Q: The target is ScMYB32, from the grass family Poaceae.

Target sequence: MVRKPIHADAGANGAEANKEKERKGLWSPEEDERLFNQISYHGVSTWSSVAQLAGLRRSGKSCRLRWMNYLRPDLKKEPISKREEETIIYLQKSLGNRWSTIAARMPGRTDNEIKNYWNSRIRKRLNAAARDSAVEPA

Starting minibinder: EDKFEVLKETDEYKVILYINEETGNKVILIYFKKEKKVVYFDEGSGRFRRYNPKKKRPEPPPPSKAKKAKKIIKELQ

A model of the two together, with the target as the first chain:
Amino acid sequence: MVRKPIHADAGANGAEANKEKERKGLWSPEEDERLFNQISYHGVSTWSSVAQLAGLRRSGKSCRLRWMNYLRPDLKKEPISKREEETIIYLQKSLGNRWSTIAARMPGRTDNEIKNYWNSRIRKRLNAAARDSAVEPA
Amino acid sequence: EDKFEVLKETDEYKVILYINEETGNKVILIYFKKEKKVVYFDEGSGRFRRYNPKKKRPEPPPPSKAKKAKKIIKELQ
Repeated sequence: MVRKPIHADAGANGAEANKEKERKGLWSPEEDERLFNQISYHGVSTWSSVAQLAGLRRSGKSCRLRWMNYLRPDLKKEPISKREEETIIYLQKSLGNRWSTIAARMPGRTDNEIKNYWNSRIRKRLNAAARDSAVEPA
Repeated sequence: EDKFEVLKETDEYKVILYINEETGNKVILIYFKKEKKVVYFDEGSGRFRRYNPKKKRPEPPPPSKAKKAKKIIKELQ
């Protein structure tokens, strides 16, 4: 028995119900390539037009953040170096977890990259220190 | 804010100058229209690159595309 849908007279509510978020998970390789190619061909006039023309199910804001943090061709391609690690540790001691402020002092590195590096690499160092001594992880 | 300037466009390719105004870094993007592939020149490294979405990292372009890109950049000067 197929249930017949009932038409609701809540047209404005229907539009708001369809505002459910676009996919906000990890960007796939296909999405990254579409965005990179779209920007490389047209540049950017507005980020909403970039998303639309690239055929992405992402907001303009999401496209901008993906470009700025991961796809920009001027981002450094190498892993964070030992010298850069020393800079992050020094700046984190001085500034705390203000990753955007720290990133402003490290050209070519984003706050997301620095934060991720801190969380993944510093945890390793704290885990190694805990094995070698009774120092608790921070 | 990021800035994009069209430097040249032919039937075969389009060249865009990308400028990061916060750092002053400049990158020349070359879109090859038939293949729908991008090769860019990273002025900081002095190397031609392409974005490989499967590896999520830049890599060297094929030698034939690198030759074309080098020629295109020489013609802009």

A: All structures and binding effects here are computed rather than measured, and they may be mistaken.

Q: Binder F4 rests against target I39, G43, V44 and W67, and binder V38 against target F36, N37 and S40. Is binding predicted to improve with F4→K and V38→S?

A: No, it is predicted to be far worse, with no reliable bound structure. Trading nonpolar side chains for charged or polar ones probably undermines the packing, though either replacement could be responsible. The starting design remains the template.

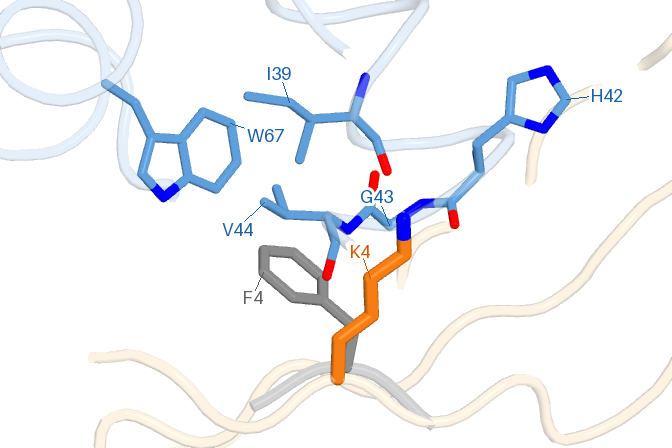
F4→K is overlaid on the template's pose near target I39, V44 and W67, with the old side chain gray, the new one orange and target residues blue. Dashes in these pictures mark polar contacts in a single prediction; only those that persist from model to model count as bonds in the text.

Q: Binder Y31 lies against target N37 and Y41. How do the predictions classify Y31→F: affinity-enhancing, affinity-reducing or neutral?

A: Affinity-enhancing, so this becomes the template. F31 keeps the same neighbors, suggesting that the ring suffices and the hydroxyl is dispensable. Elsewhere, binder K56 gains a hydrogen bond to the target's W27 backbone and a salt bridge to D32.

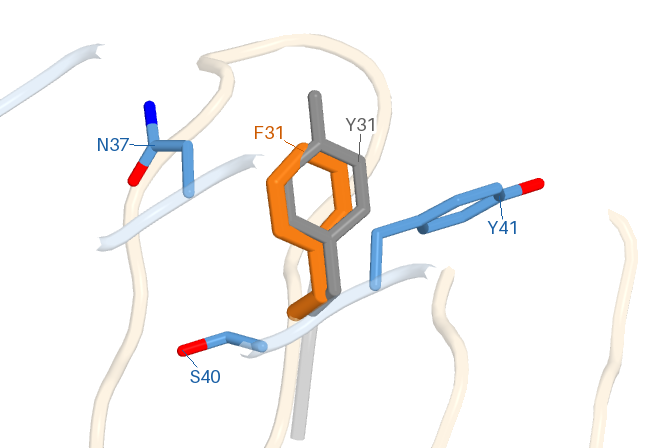
Y31→F is shown with target N37, S40 and Y41.

Q: Binder D2 hydrogen-bonds to target W67, while binder N25 touches target D74, F31 touches N37 and Y41, and P53 touches P29 and E33. Do D2→T, N25→Y, F31→R and P53→S together compromise predicted binding?

A: Yes, severely, and the template stands. No dependable complex emerges. Putting charged arginine where a ring lay against target Y41 is one plausible cause, but the effects cannot be separated.

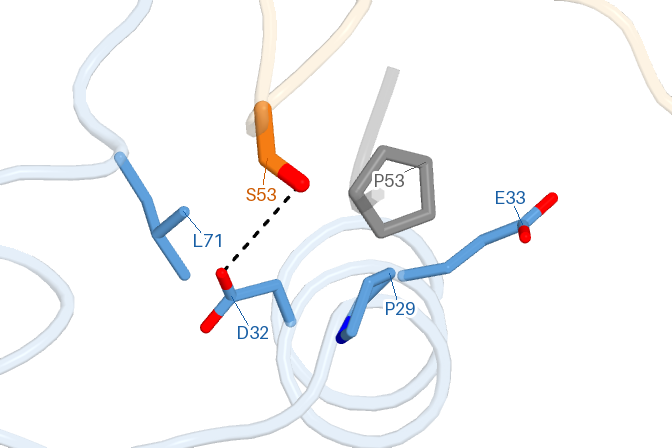
P53→S is shown near target P29, D32 and E33.

Q: Binder L29, on the third strand, touches target S40. Is the binder expected to bind better with L29→F?

A: No, about the same, so it is not kept. The larger ring reaches target F36, W67 and P73 as well as S40. However, binder Y18 loses contacts with target P73 and D74, and binder Y51 loses its hydrogen bond to target D32, which may cancel the gain.

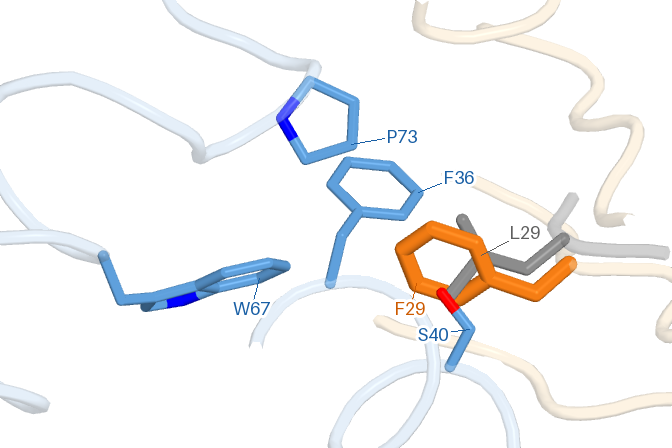
L29→F is shown among target F36, S40, W67 and P73.

Q: Binder V38 contacts target F36, N37 and S40. Binder Y51 contacts target F36 and L71 and hydrogen-bonds to D32. What is the predicted class for V38→N with Y51→N?

A: Affinity-reducing, and both are dropped. N38 still meets target F36 and hydrogen-bonds to N37, but N51 only grazes target F36 and K77. Small polar amides probably cover the nonpolar F36 and L71 patch poorly, though neither replacement is isolated.

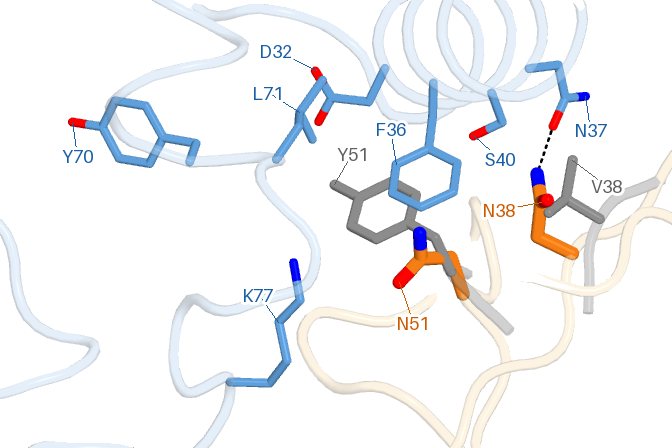
V38→N and Y51→N are shown around target D32, F36, N37 and L71.

Q: Binder K14 lies along target Y41 and hydrogen-bonds to its backbone. Does K14→Q compromise binding in the model?

A: Yes, it does, so lysine stays. Glutamine preserves both interactions, so the local contacts do not explain the decline. Farther away, binder K56 loses its links to target W27 and D32.

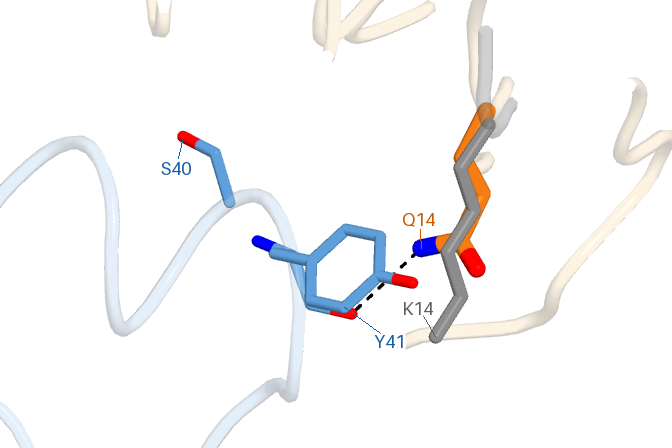
K14→Q is shown beside target S40 and Y41.

Q: Binder F4 sits against target I39, G43, V44 and W67, and binder E9 hydrogen-bonds to target Y41. Do F4→Y and E9→N give better predicted binding?

A: Yes, better, and this is the new template. Y4 keeps the packing on target I39, G43 and V44 and hydrogen-bonds to W67, while N9 has no lasting target contact. A ring with a polar tip may suit this spot, but the credit belongs to the pair.

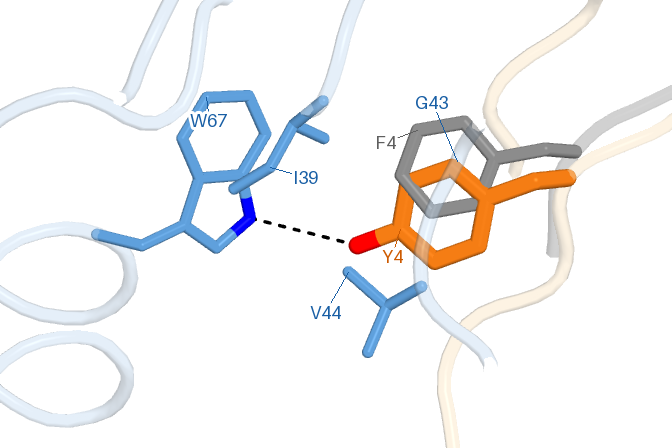
F4→Y is shown with target I39, G43, V44 and W67.

Q: Binder I16, on the second strand, touches target Y41 and H42. Is I16→T predicted to be enhancing, reducing or neutral?

A: Neutral, and isoleucine stays. The smaller threonine only brushes target S40 and Y41, which suggests that isoleucine's packing here contributes little.

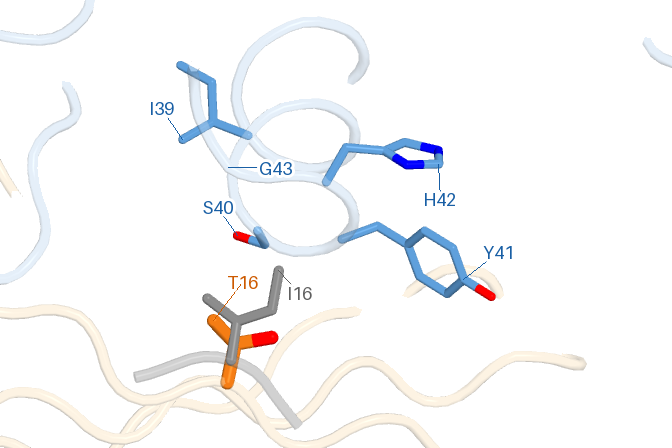
I16→T is shown near target S40, Y41 and H42.

Q: Binder P53, in a loop, rests on target P29 and E33. Does P53→V weaken predicted binding?

A: Yes, it weakens it, so the template is unchanged. Valine keeps those neighbors and adds target D32, so extra contact is no guarantee of benefit. Its branched side chain may crowd this acidic stretch or shift the loop.

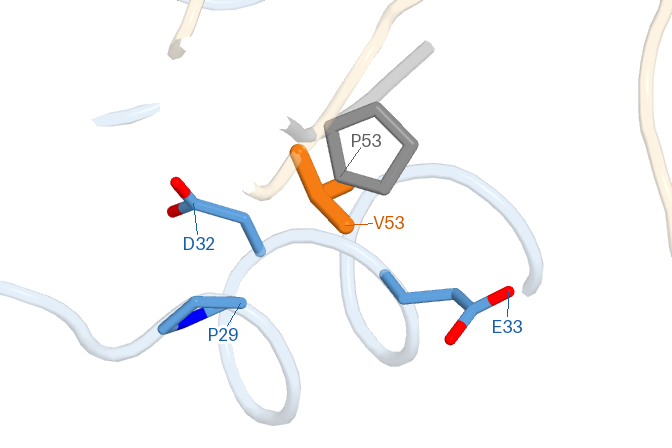
P53→V is shown beside target P29, D32 and E33.

Q: With binder I16 against target Y41 and H42, and binder P53 against target P29 and E33, is binding expected to improve with I16→L and P53→A?

A: Yes, and both enter the template. L16 now leans on target S40, and A53 touches only target P29. Leucine's shape or alanine's small size may let the binder settle better, but the contacts offer no clear explanation and neither replacement appears alone.

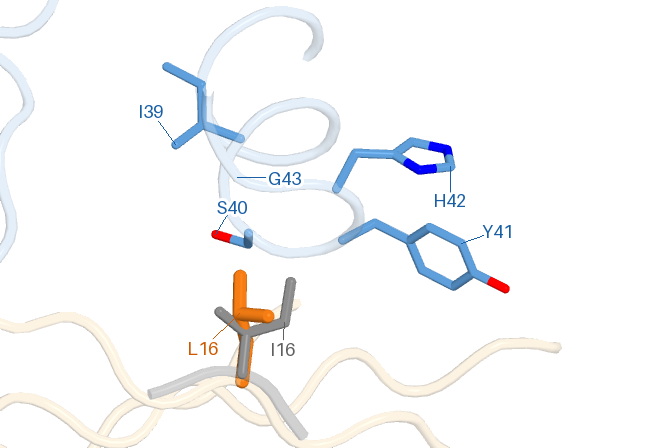
I16→L is shown near target S40, Y41 and H42.

Q: In this template, binder L29 still touches target S40. How is L29→F classified by the predictions here?

A: Neutral again, and leucine stays. The ring once more reaches target F36, S40, W67 and P73, while binder Y18 again loses target P73. The two aromatic side chains may be competing for space.

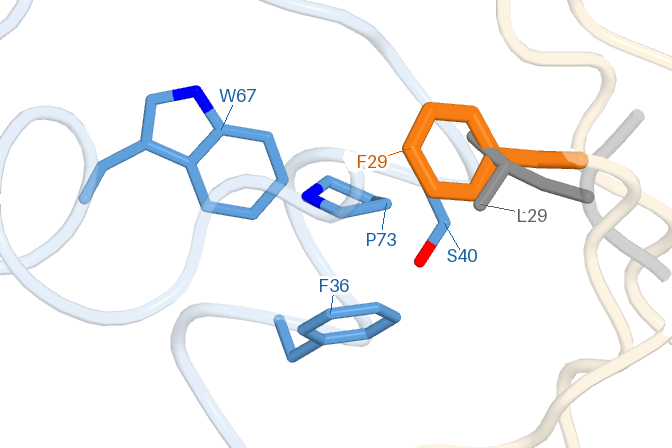
L29→F is shown with target F36, S40, W67 and P73.

Q: Binder Y4 covers target I39, G43 and V44, and binder Y51 covers target F36 and L71. Do Y4→G and Y51→F compromise modelled binding?

A: Yes, drastically, with no trustworthy bound arrangement, and neither is kept. Glycine removes an entire ring and can destabilize a strand, making it a likelier cause than the lost hydroxyl at binder position 51, though that is an inference.

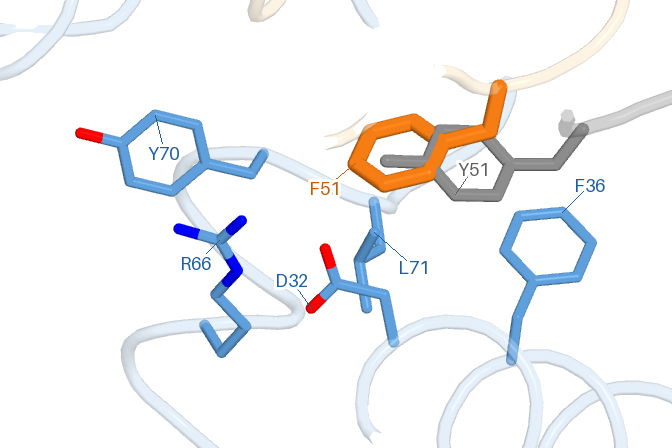
Y51→F is shown near target D32, F36 and L71.

Q: Binder R49 forms a salt bridge with target E78. Is binding predicted to be better with R49→D?

A: No, about the same, so arginine stays. D49 loses the bridge and only skims target K77. Tolerance of a charge reversal suggests that this pairing matters little, as is common for exposed salt bridges.

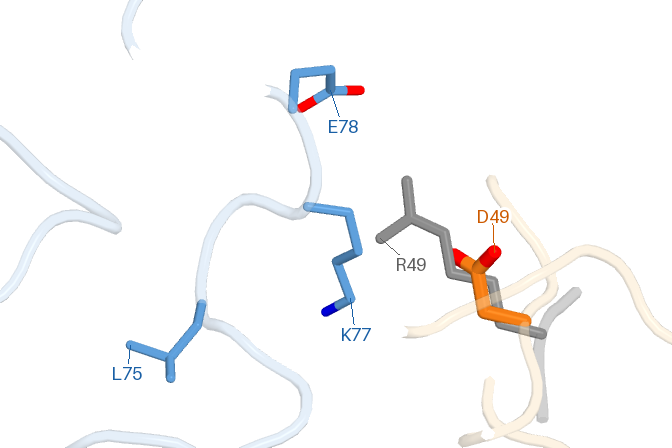
R49→D is shown near target L75, K77 and E78.

Q: Binder N25 makes only glancing contact with target D74 and P107. Which predicted class does N25→M fall into?

A: Neutral, and the template holds. Methionine settles against target D74, but a nonpolar side chain probably gains little from a charged neighbor.

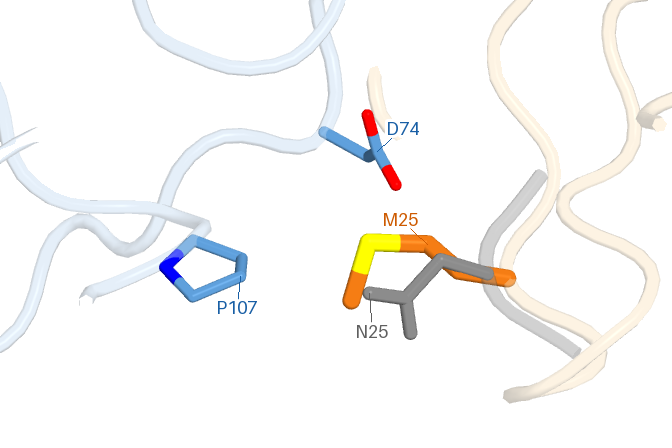
N25→M is shown with target D74 and P107.

Q: Binder T23 grazes target D74, and the binder's K36 backbone hydrogen-bonds to target N37. Binder Y40 lies on target F36 and P73, and binder A53 on target P29. Do T23→I, K36→R, Y40→E and A53→D compromise predicted binding?

A: Yes, severely, with no convincing complex, so all are discarded. Binder E40 would put a charge against a nonpolar patch, and binder D53 would sit near acidic target D32 and E33. Both are plausible causes, but neither is isolated.

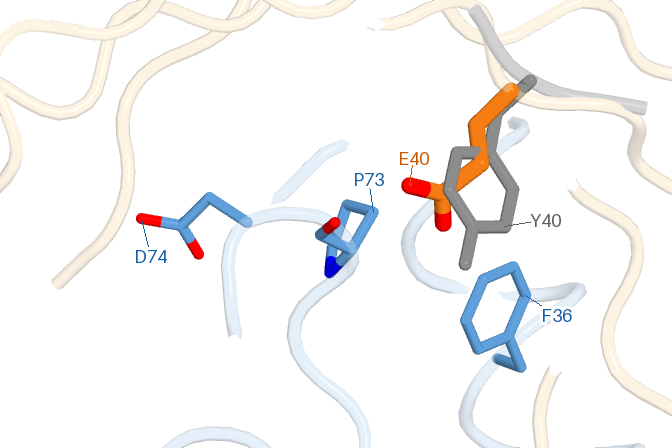
Y40→E is overlaid on the template's pose near target F36, P73 and D74.

Q: Binder Y4 contacts target I39, G43 and V44, and binder L16 contacts target S40. Is the binder expected to bind better with Y4→F and L16→F?

A: No, far worse, and the template stands. The model finds no reliable way to place this variant. Earlier templates accommodated F4, so suspicion falls on F16, which may be too bulky, although the combination could be at fault.

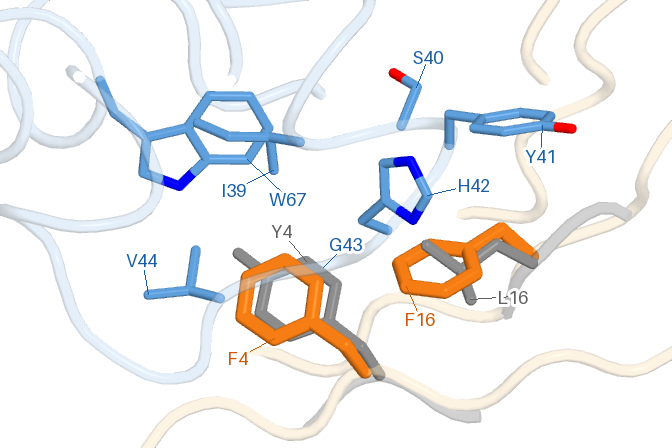
Y4→F and L16→F are shown near target I39, S40, Y41, V44 and W67.

Q: Binder Y18 touches target P73 and D74, hydrogen-bonding to the latter, and binder L29 touches target S40. Binder N9 and I30 make no consistent target contact. How do the predictions classify N9→E, Y18→M, L29→F and I30→V together?

A: Affinity-enhancing, and all are carried forward. Binder E9 regains its hydrogen bond to target Y41, M18 rests on target W67, and F29 spans target F36, S40, W67 and P73. V30 stays out of contact, while binder D2 gains a salt bridge to target R72. Since L29→F alone is neutral, flexible methionine may make room for the ring, but the other replacements could also contribute.

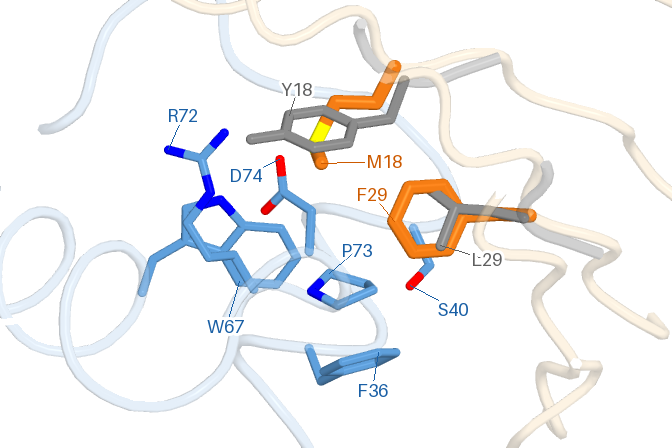
L29→F and Y18→M are shown among target F36, S40, W67, P73 and D74.

Q: Which design is best overall?

A: That last variant, which has a confidently modelled interface and is predicted to bind far better than the start. Its net replacements are F4→Y, I16→L, Y18→M, L29→F, I30→V, Y31→F and P53→A.

Final sequence: EDKYEVLKETDEYKVLLMINEETGNKVIFVFFKKEKKVVYFDEGSGRFRRYNAKKKRPEPPPPSKAKKAKKIIKELQ

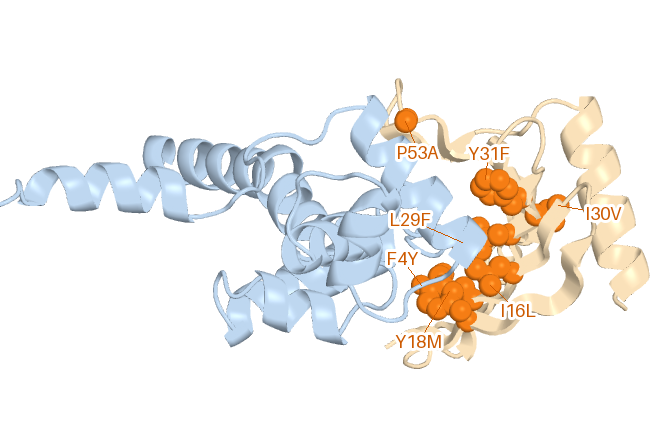
The final complex shows the target in pale blue and the binder in pale orange, with side chains that differ from the start as orange spheres.

Q: What does this target want from a binder?

A: The predictions favor a sheet of nonpolar and aromatic side chains against the target's helices. Binder V38, Y40 and Y51 cover target F36 and its neighbors, joined by F29, which reaches target W67 and P73 and is favored in a variant that also has M18. Binder position 4 suits a ring over target I39, G43 and V44, and position 31 prefers phenylalanine to tyrosine against target Y41.

Around that core, they favor lysine at binder position 14, a moderate side chain such as leucine at 16, and a small one such as alanine at 53. Binder positions 25 and 49 appear tolerant.

On their own, glutamine at binder position 14 and valine at 53 are disfavored. With less certainty, because the evidence comes from combined replacements, the predictions also argue against a bulky ring at 16, an acid at 53, and glycine, small polar or charged residues in place of the packing side chains at 4, 31, 38, 40 and 51.